Substitutions in a minibinder against a ribosomal-protein-alanine N-acetyltransferase

The target was the ribosomal-protein-alanine N-acetyltransferase of Salimicrobium halophilum. Its site comprised a β-strand edge and the neighbouring helices and loops.

Target sequence: MSQSDFEEVKNLYTDENVRRFLGGPRRTFTLDEFADDVDAEQSWHWTVRKAGTNEFIGMISLATHHSGKDTEVSYQFLPKWWKKGYAKETVARVVTFAFEDLNLERVVAETQTANRPSCLLLERLGMEVIDNYERFGADQSLYSISDNRHF

Starting design, 91 residues: LRRRSPRTLRAPGAGLEITELSPINVQMRYAERHIDSDDPEHRRELRAARRYLLRRRDRYRRAGGDLSPESREYLRAIEEFLDRYGDEMAR

Predicted structure:
Amino acid sequence: MSQSDFEEVKNLYTDENVRRFLGGPRRTFTLDEFADDVDAEQSWHWTVRKAGTNEFIGMISLATHHSGKDTEVSYQFLPKWWKKGYAKETVARVVTFAFEDLNLERVVAETQTANRPSCLLLERLGMEVIDNYERFGADQSLYSISDNRHF
Amino acid sequence: LRRRSPRTLRAPGAGLEITELSPINVQMRYAERHIDSDDPEHRRELRAARRYLLRRRDRYRRAGGDLSPESREYLRAIEEFLDRYGDEMAR
């Protein structure tokens, strides 16, 4: 286990900029809250770090979407690492894992429609909007990408 | 079985590592780092980590012979960890 994984994840969840479209920064972040977030059944979680320097970049997760019928990819990256292609590259790799290792037919991602950088990232990943709805007082866009290896 | 991901995913681009975030390992690393601390916040978190590890141990024990090789390794690690640190974590 890499040093300070808990502290780095805590930094994501308490950061005002990271959490702007994710319900805001959490006031506290404890080991119990960490476990509640990452120990769900049929969920996978990864840290993203620079090789060599071991600098923490962000976190990526696959978990059941709140609709109950799809697997959702989600991500949090420290702002200093945005707009460098790192999120696109690493989220794409996790989607490949979902298709190849978990044999999922598709992966979804949900983001507030107002979160334009996230929407752009999902579009650059090749995802398409399949639904729009209001949740928690804000418009959401649901994106999807399908595994094209079907016969 | 719940977890089948590799510990590290290889990204095509240079210089990035995508590494499994294991809640069991995070609890153990936190506990090792703070086991001797008298800070009340650390003591509360150590007790929480102990409760988490006990719950996970009990879940794995109930599964018995149906455990994957990875889960059996985690169970062994948890039992060894609690043998070594469990009493002090409860402090």
């Amino acid at each position: 286990m890499s040093q300070s994984d808990f502290e780095e994840v805590k930094n994501l969840y308490t950061d005002e900029n990271v959490r702007r479209f994710l319900g805001g920064p959490r006031r506290t972040f404890t080991l119990d809250e960490f476990a509640d977030d990452v120990d769900a059944e049929q969920s996978w979680h990864w840290t993203v770090r620079k090789a060599g320097t071991n600098e923490f970049i962000g976190m990526i997760s696959l978990a059941t979407h709140h609709s109950g019928k799809d697997t959702e990819v989600s991500y949090q990256f420290l702002p200093k690492w945005w707009k460098k292609g790192y999120a696109k590259e690493t989220v794409a790799r996790v989607v490949t894992f979902a298709f190849e290792d978990l044999n999922l037919e598709r992966v979804v991602a949900e983001t507030q429609t107002a979160n334009r950088p996230s929407c752009l990232l999902l579009e650059r990943l090749g995802m398409e909007v399949i639904d729009n709805y209001e949740r928690f007082g804000a418009d959401q866009s649901l994106y999807s990408i399908s595994d094209n290896r079907h016969f | 079985l719940r977890r089948r991901s590799p510990r590290t995913l290889r990204a095509p681009g240079a210089g990035l590592e995508i590494t499994e975030l294991s809640p069991i390992n995070v609890q153990m690393r936190y506990a090792e780092r703070h086991i001797d601390s008298d800070d009340p916040e650390h003591r509360r978190e150590l007790r929480a980590a102990r409760r988490y590890l006990l719950r996970r141990r009990d879940r794995y024990r109930r599964a018995g012979g149906d455990l994957s090789p990875e889960s059996r390794e985690y169970l062994r690690a948890i039992e060894e960890f609690l043998d070594r640190y469990g009493d002090e974590m409860a402090r």

Initially, the binder's strand paired with the target's backbone at His45, Thr47 and Arg49. Its amino-terminal loop lay over target Trp46, Arg93 and Phe97, and two of its helices faced the target surface from Leu31 to Asp39. All structures were computed, and every statement about binding is a prediction drawn from the modelled interface rather than a measurement. Each mutant was made from, and compared with, the best design so far, called the working design.

The first mutant was R2I+I18L+Y30L. Binder Arg2 had no stable contact, Ile18 packed against target Trp46, Thr90 and Arg93, and Tyr30 against target Phe6 and Leu31. With these substitutions, predicted binding weakened greatly. Leu18 exchanged target Arg93 for Val48, Leu30 no longer reached target Phe6, and binder Val26 and Glu45 also lost contacts. Removing the aromatic ring may have loosened the helical interface, although its effect was not isolated.

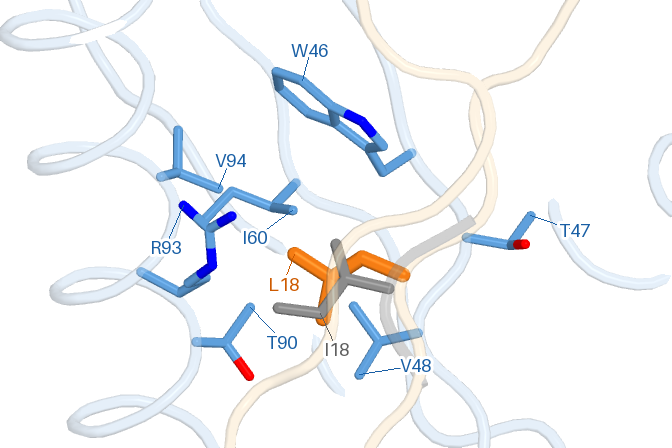
I18L near target Trp46, Val48, Thr90 and Arg93, with the old side chain gray, the new one orange and target residues blue. Throughout, dashed lines are the polar contacts of just the one model drawn; some don't hold up in repeat predictions, and the text doesn't count them.

R29N replaced an arginine in the binder's first helix that lay against target Met1. Relative to the working design, it was predicted to favor complex formation, and it was carried forward. Asn29 had no persistent partner, so the contacts did not explain the gain.

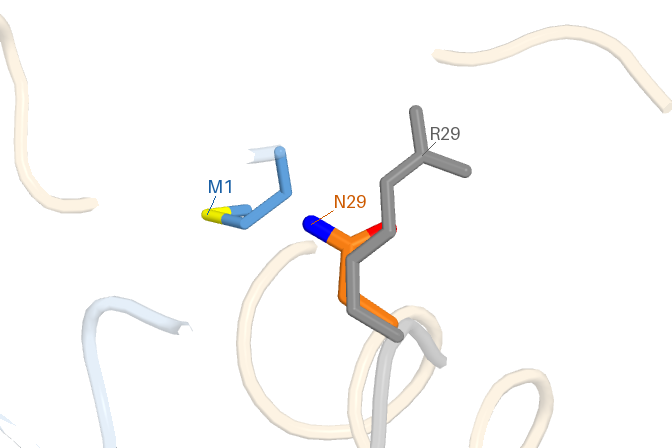
R29N beside target Met1.

In A11S+G13D+E20D+L21I, binder Ala11 and Gly13 had grazed target Glu89, and Glu20 had grazed target His45 and Trp46. Leu21 had packed against target Asp5, Phe34, His45, Trp46, Thr47 and Met59. The combination made for a worse predicted binder. Ser11 hydrogen-bonded to target Glu89, but Asp13 placed a negative charge near that same carboxylate, and Ile21 lost target Asp5. Repulsion or altered packing could each have contributed.

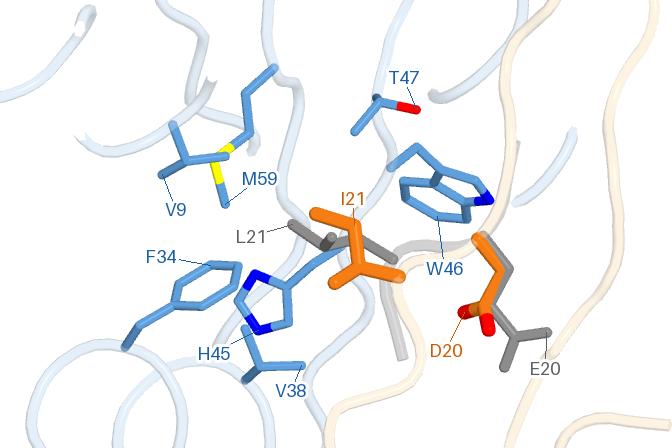
L21I and E20D near target Phe34, His45, Trp46 and Met59.

L21V changed only that extensively packed leucine. With valine there, modelled binding weakened. Val21 kept the backbone hydrogen bond to target His45 and touched Val38, but lost Asp5, Thr47 and Met59. Valine and isoleucine both branch next to the backbone, and leucine's more distant fork probably suited this pocket better.

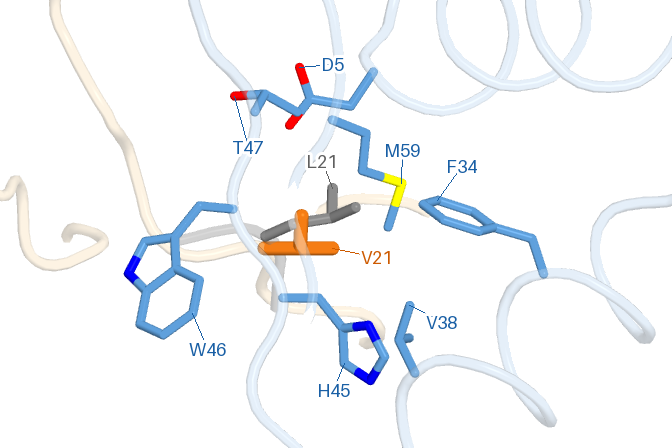
L21V among target Asp5, Phe34, Val38, Thr47 and Met59.

Q27W replaced a binder glutamine that rested on target Leu31. In the model, it seemed to disfavor complex formation. Trp27 kept that contact and added target Asp32 and Ala35, so wider coverage did not bring improvement. The rigid indole may have fitted poorly beside the charged aspartate.

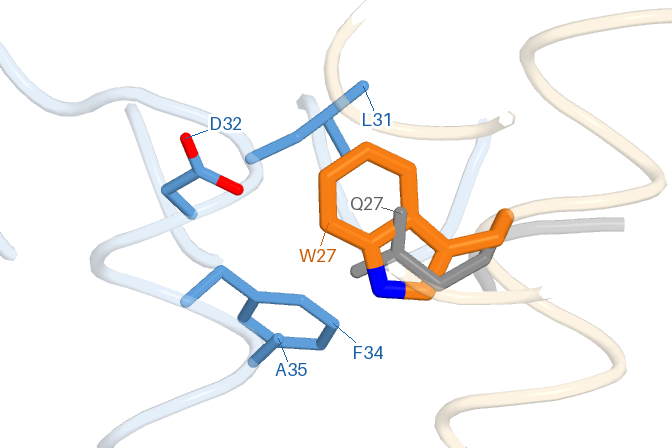
Q27W near target Leu31, Asp32 and Ala35.

L16E+E20K+P23T altered binder Leu16, which touched target Lys50, Tyr86 and Thr90; Glu20, at the fringe of target His45 and Trp46; and Pro23, which lay on target Val38 and Asp39. It made for an essentially unchanged predicted binder and was not kept. Thr23 packed against target Phe34, Ala35 and Asp39 and hydrogen-bonded to the last, while Glu16 approached the like-charged target Glu89. Favorable and unfavorable effects may have cancelled.

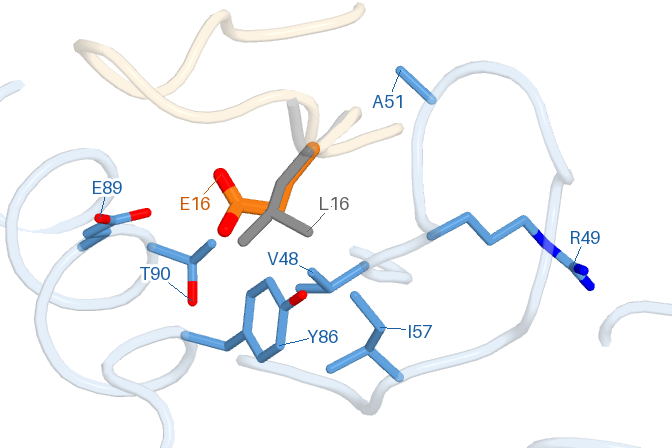
L16E near target Val48, Tyr86, Glu89 and Thr90.

R3Q+R4V+P23T replaced two binder arginines without stable partners, together with the proline on target Val38 and Asp39. With this set, predicted binding improved, and the mutant became the working design. Thr23 again packed on target Phe34 and Ala35 and hydrogen-bonded to Asp39, using a hydroxyl that proline lacks. Gln3 and Val4 made no lasting contacts. The threonine offered a plausible explanation, but it was never tested alone.

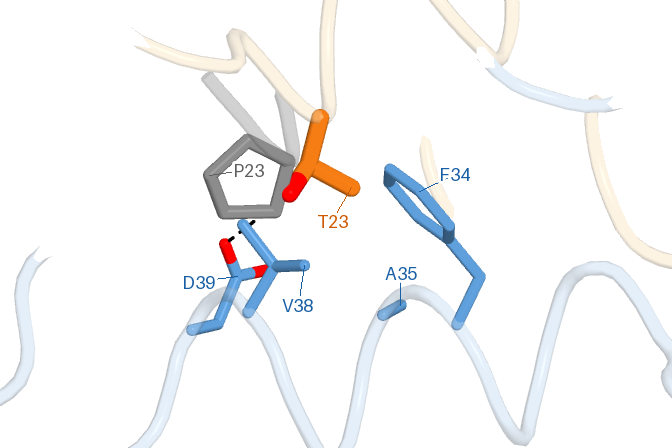
P23T against target Phe34, Ala35, Val38 and Asp39.

In L9I+R10K+A11Q+Q27E, binder Leu9 had packed against target Trp46, Arg93 and Phe97, and Arg10 had made a backbone hydrogen bond to Arg93. Ala11 had brushed target Glu89, and Gln27 had rested on target Leu31. The set was predicted to strongly disfavor complex formation. The binder shifted on the target, Lys10 lost the hydrogen bond and Glu27 lost its contact, although Ile9 kept leucine's partners. Binder Leu21, Thr23 and Val26 also lost packing, suggesting a broad disturbance not attributable to one substitution.

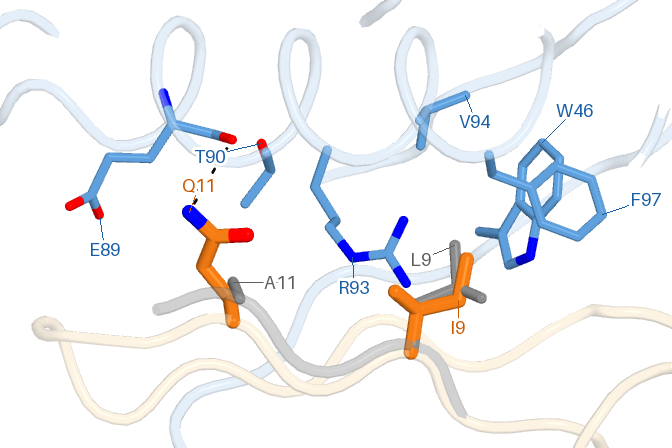
L9I and A11Q near target Trp46, Glu89, Arg93 and Phe97.

E20P+Q27M+S71D+R84E changed binder Glu20, which skimmed target His45 and Trp46; Gln27, on target Leu31; and two third-helix residues with no regular target contact. It made for a better predicted binder, and all four substitutions were retained. Pro20 packed on target Trp46 and Met27 on target Leu31. Binder Gln3 now lay on target Trp44 and hydrogen-bonded to the backbone of Gln42 and Ser43. Placing nonpolar side chains against tryptophan and leucine may have helped, though the contributions were not separated.

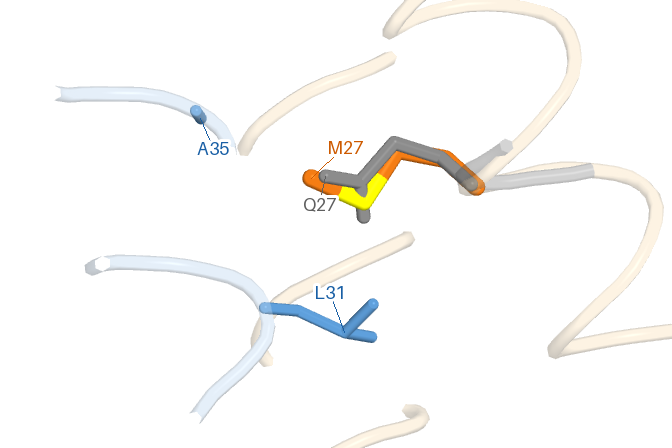
Q27M beside target Leu31 and Ala35.

L9M replaced the binder leucine that by then touched target Trp46, Arg93, Val94 and Phe97. With methionine, modelled binding held about steady, and the working design was unchanged. Met9 kept all these partners except Val94. A flexible hydrophobic chain could apparently cover much the same patch.

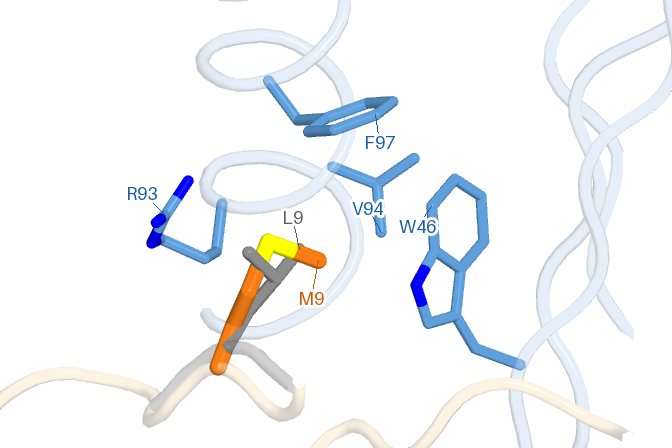
L9M among target Trp46, Arg93, Val94 and Phe97.

E17D shortened a binder strand residue whose backbone paired with target Arg49. It was predicted to leave complex formation largely unaffected and was not adopted. Asp17 preserved the pairing and touched target Ala51. Side-chain length probably mattered little because the hydrogen bonding came from the main chain.

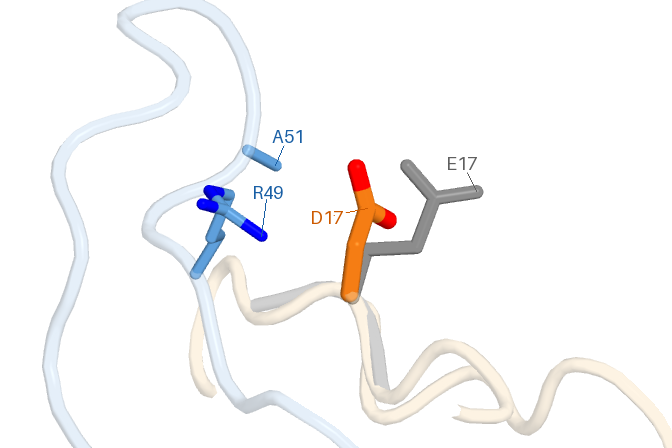
E17D beside target Arg49 and Ala51.

L9Y+G15A+T23N altered binder Leu9 on its largely hydrophobic patch, Gly15, whose backbone bonded to target Ala51, and Thr23, which contacted target Phe34, Ala35 and Asp39. It made for a worse binder in the prediction. Tyr9 retained only target Phe97, while Ala15 kept the backbone bond. Asn23 hydrogen-bonded to target Asp39 and the Ala35 backbone but lost Phe34. Reduced nonpolar packing at positions 9 and 23 may have outweighed the extra hydrogen bond.

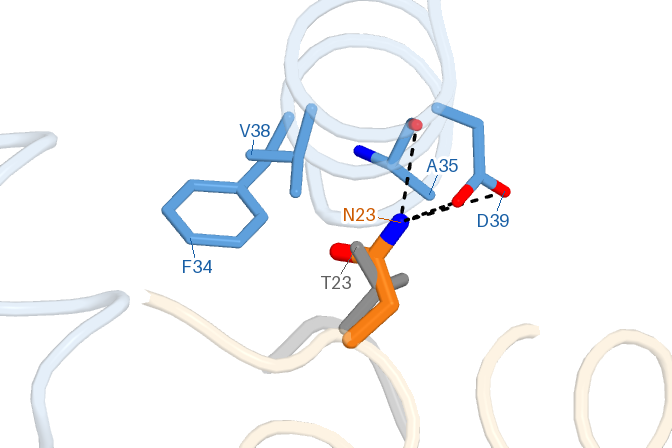
T23N near target Phe34, Ala35, Val38 and Asp39.

Q3D replaced the binder glutamine that lay on target Trp44 and bonded to the backbone of Gln42 and Ser43. With aspartate, predicted binding stayed about level, and the substitution was not kept. Asp3 made no sustained contact, implying that the glutamine's interactions had contributed little.

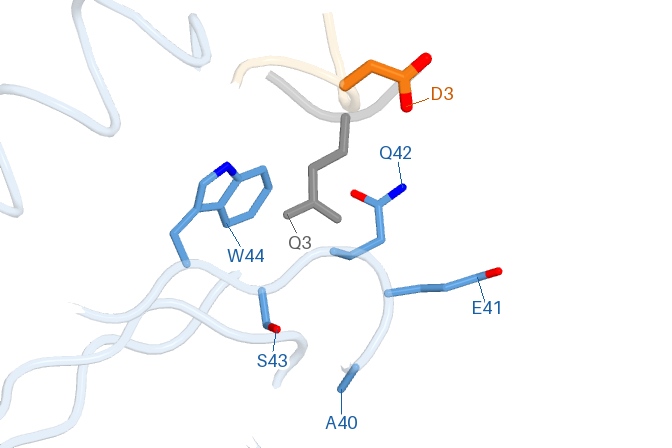
Q3D near target Gln42, Ser43 and Trp44.

In L9Q+R33Q+E45K, binder Leu9 had covered the patch around target Trp46 and Phe97, and Arg33 had grazed target Ser4. Binder Glu45 had packed on target Thr30 and Leu31 and hydrogen-bonded to the Leu31 backbone. The combination seemed to disfavor complex formation in the model. Gln9 lost all stable contact, and Gln33 remained peripheral. Lys45 lost the hydrogen bond and sat near the like-charged target Lys10. Either the polar residue at position 9 or the charge reversal could have been responsible.

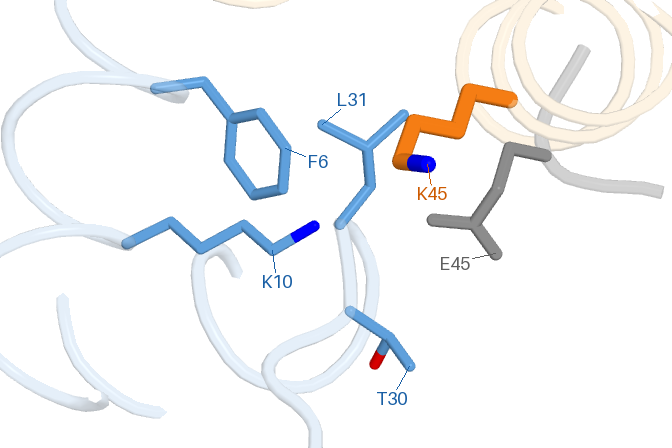
E45K near target Phe6, Lys10, Thr30 and Leu31.

Q3R+R10E+E45D changed binder Gln3, beside target Gln42 to Trp44; Arg10, now only in light contact with target Arg93; and Glu45, bonded to target Leu31. It made for a worse predicted binder. Arg3 kept only the bond to target Ser43, and Glu10 gained a backbone bond to target Arg93. Asp45 lost both target Thr30 and the hydrogen bond to Leu31. Since position 3 had tolerated losing its contacts, the shorter reach of Asp45 was a plausible, though unisolated, cause.

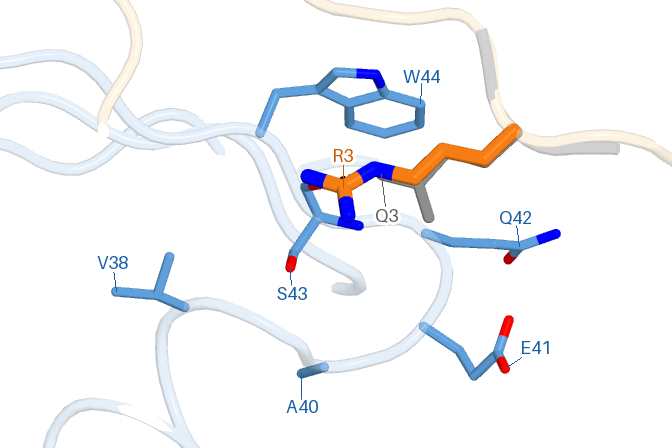
Q3R near target Gln42, Ser43 and Trp44.

Q3F+V4A+S5R replaced the same binder glutamine along with Val4, which now packed on target Leu102 and made a backbone bond to Trp44, and Ser5, which brushed target Trp44 and Phe97. With these substitutions, computed binding held roughly steady, and the working design stood. Phe3 packed on target Gln42 and Trp44, while Ala4 kept the backbone bond and touched target Asp101. This stretch appeared to depend little on side-chain identity.

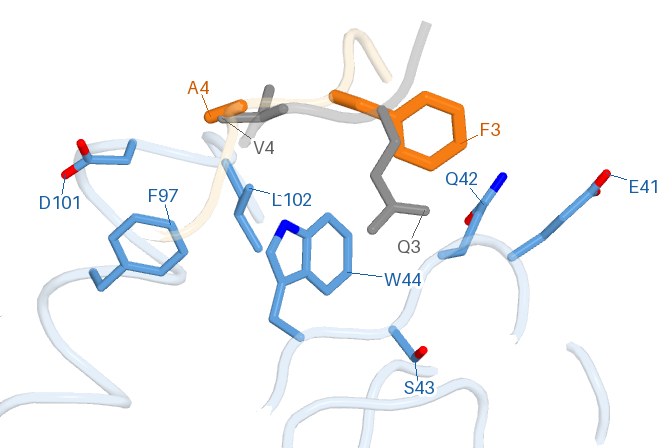
V4A and Q3F near target Gln42, Trp44, Asp101 and Leu102.

L16F+E17Q+P20K altered three binder strand residues. Leu16 had packed on target Val48, Lys50, Tyr86 and Thr90, Glu17 had paired with target Arg49, and Pro20 had lain on target Trp46. The set was predicted to leave complex formation about the same and was not carried forward. Phe16 exchanged target Lys50 for Ile57 and Glu89, Gln17 preserved the pairing, and Lys20 made only glancing contacts. Either these positions were permissive or the larger ring offset the loss of proline.

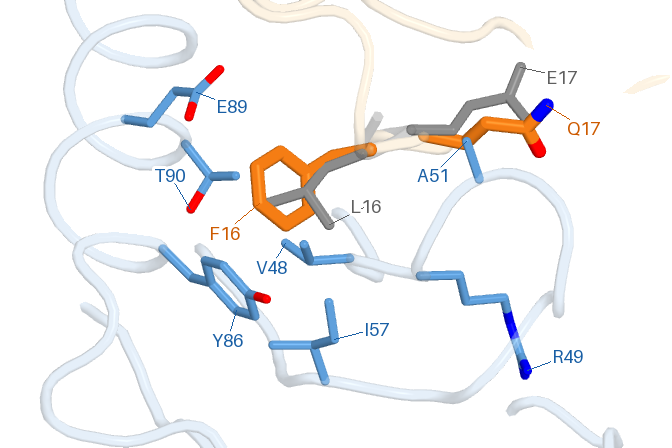
L16F and E17Q near target Val48, Arg49, Ile57 and Tyr86.

The best design overall carried R29N, R3Q+R4V+P23T and E20P+Q27M+S71D+R84E. It was predicted to bind far better than the starting design, and its interface was modelled with confidence.

Final design: LRQVSPRTLRAPGAGLEITPLSTINVMMNYAERHIDSDDPEHRRELRAARRYLLRRRDRYRRAGGDLSPEDREYLRAIEEFLDEYGDEMAR

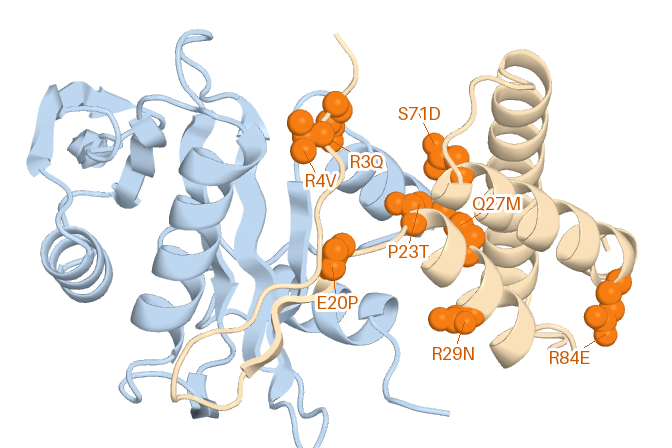
The final complex, with the target pale blue, the binder pale orange and side chains that differ from the start shown as orange spheres.

Taken together, the predictions favored a binder strand paired with the target's backbone from His45 to Ala51, with hydrophobic side chains alongside it. The most direct evidence supported leucine at binder position 21, against target Phe34, Thr47 and Met59, and leucine or methionine at position 9, against target Trp46 and Phe97. Combined substitutions suggested keeping Ile18 by target Trp46 and Arg93, Tyr30 over target Phe6 and Leu31, and Glu45 within reach of the Leu31 backbone. They also supported a small hydrogen-bond donor such as Thr23 beside target Asp39, and Met27 on target Leu31. Binder Tyr52 and Arg56 engaged Asp39 too but were never varied.

Binder positions 3 to 5, 16, 17 and 20 appeared tolerant, and position 29 did better with asparagine than arginine. The predictions disfavored valine at position 21 and tryptophan at position 27. Less certainly, they argued against isoleucine at 21, glutamine or tyrosine at 9, aspartate at 45, and like charges near target Glu89 or Lys10.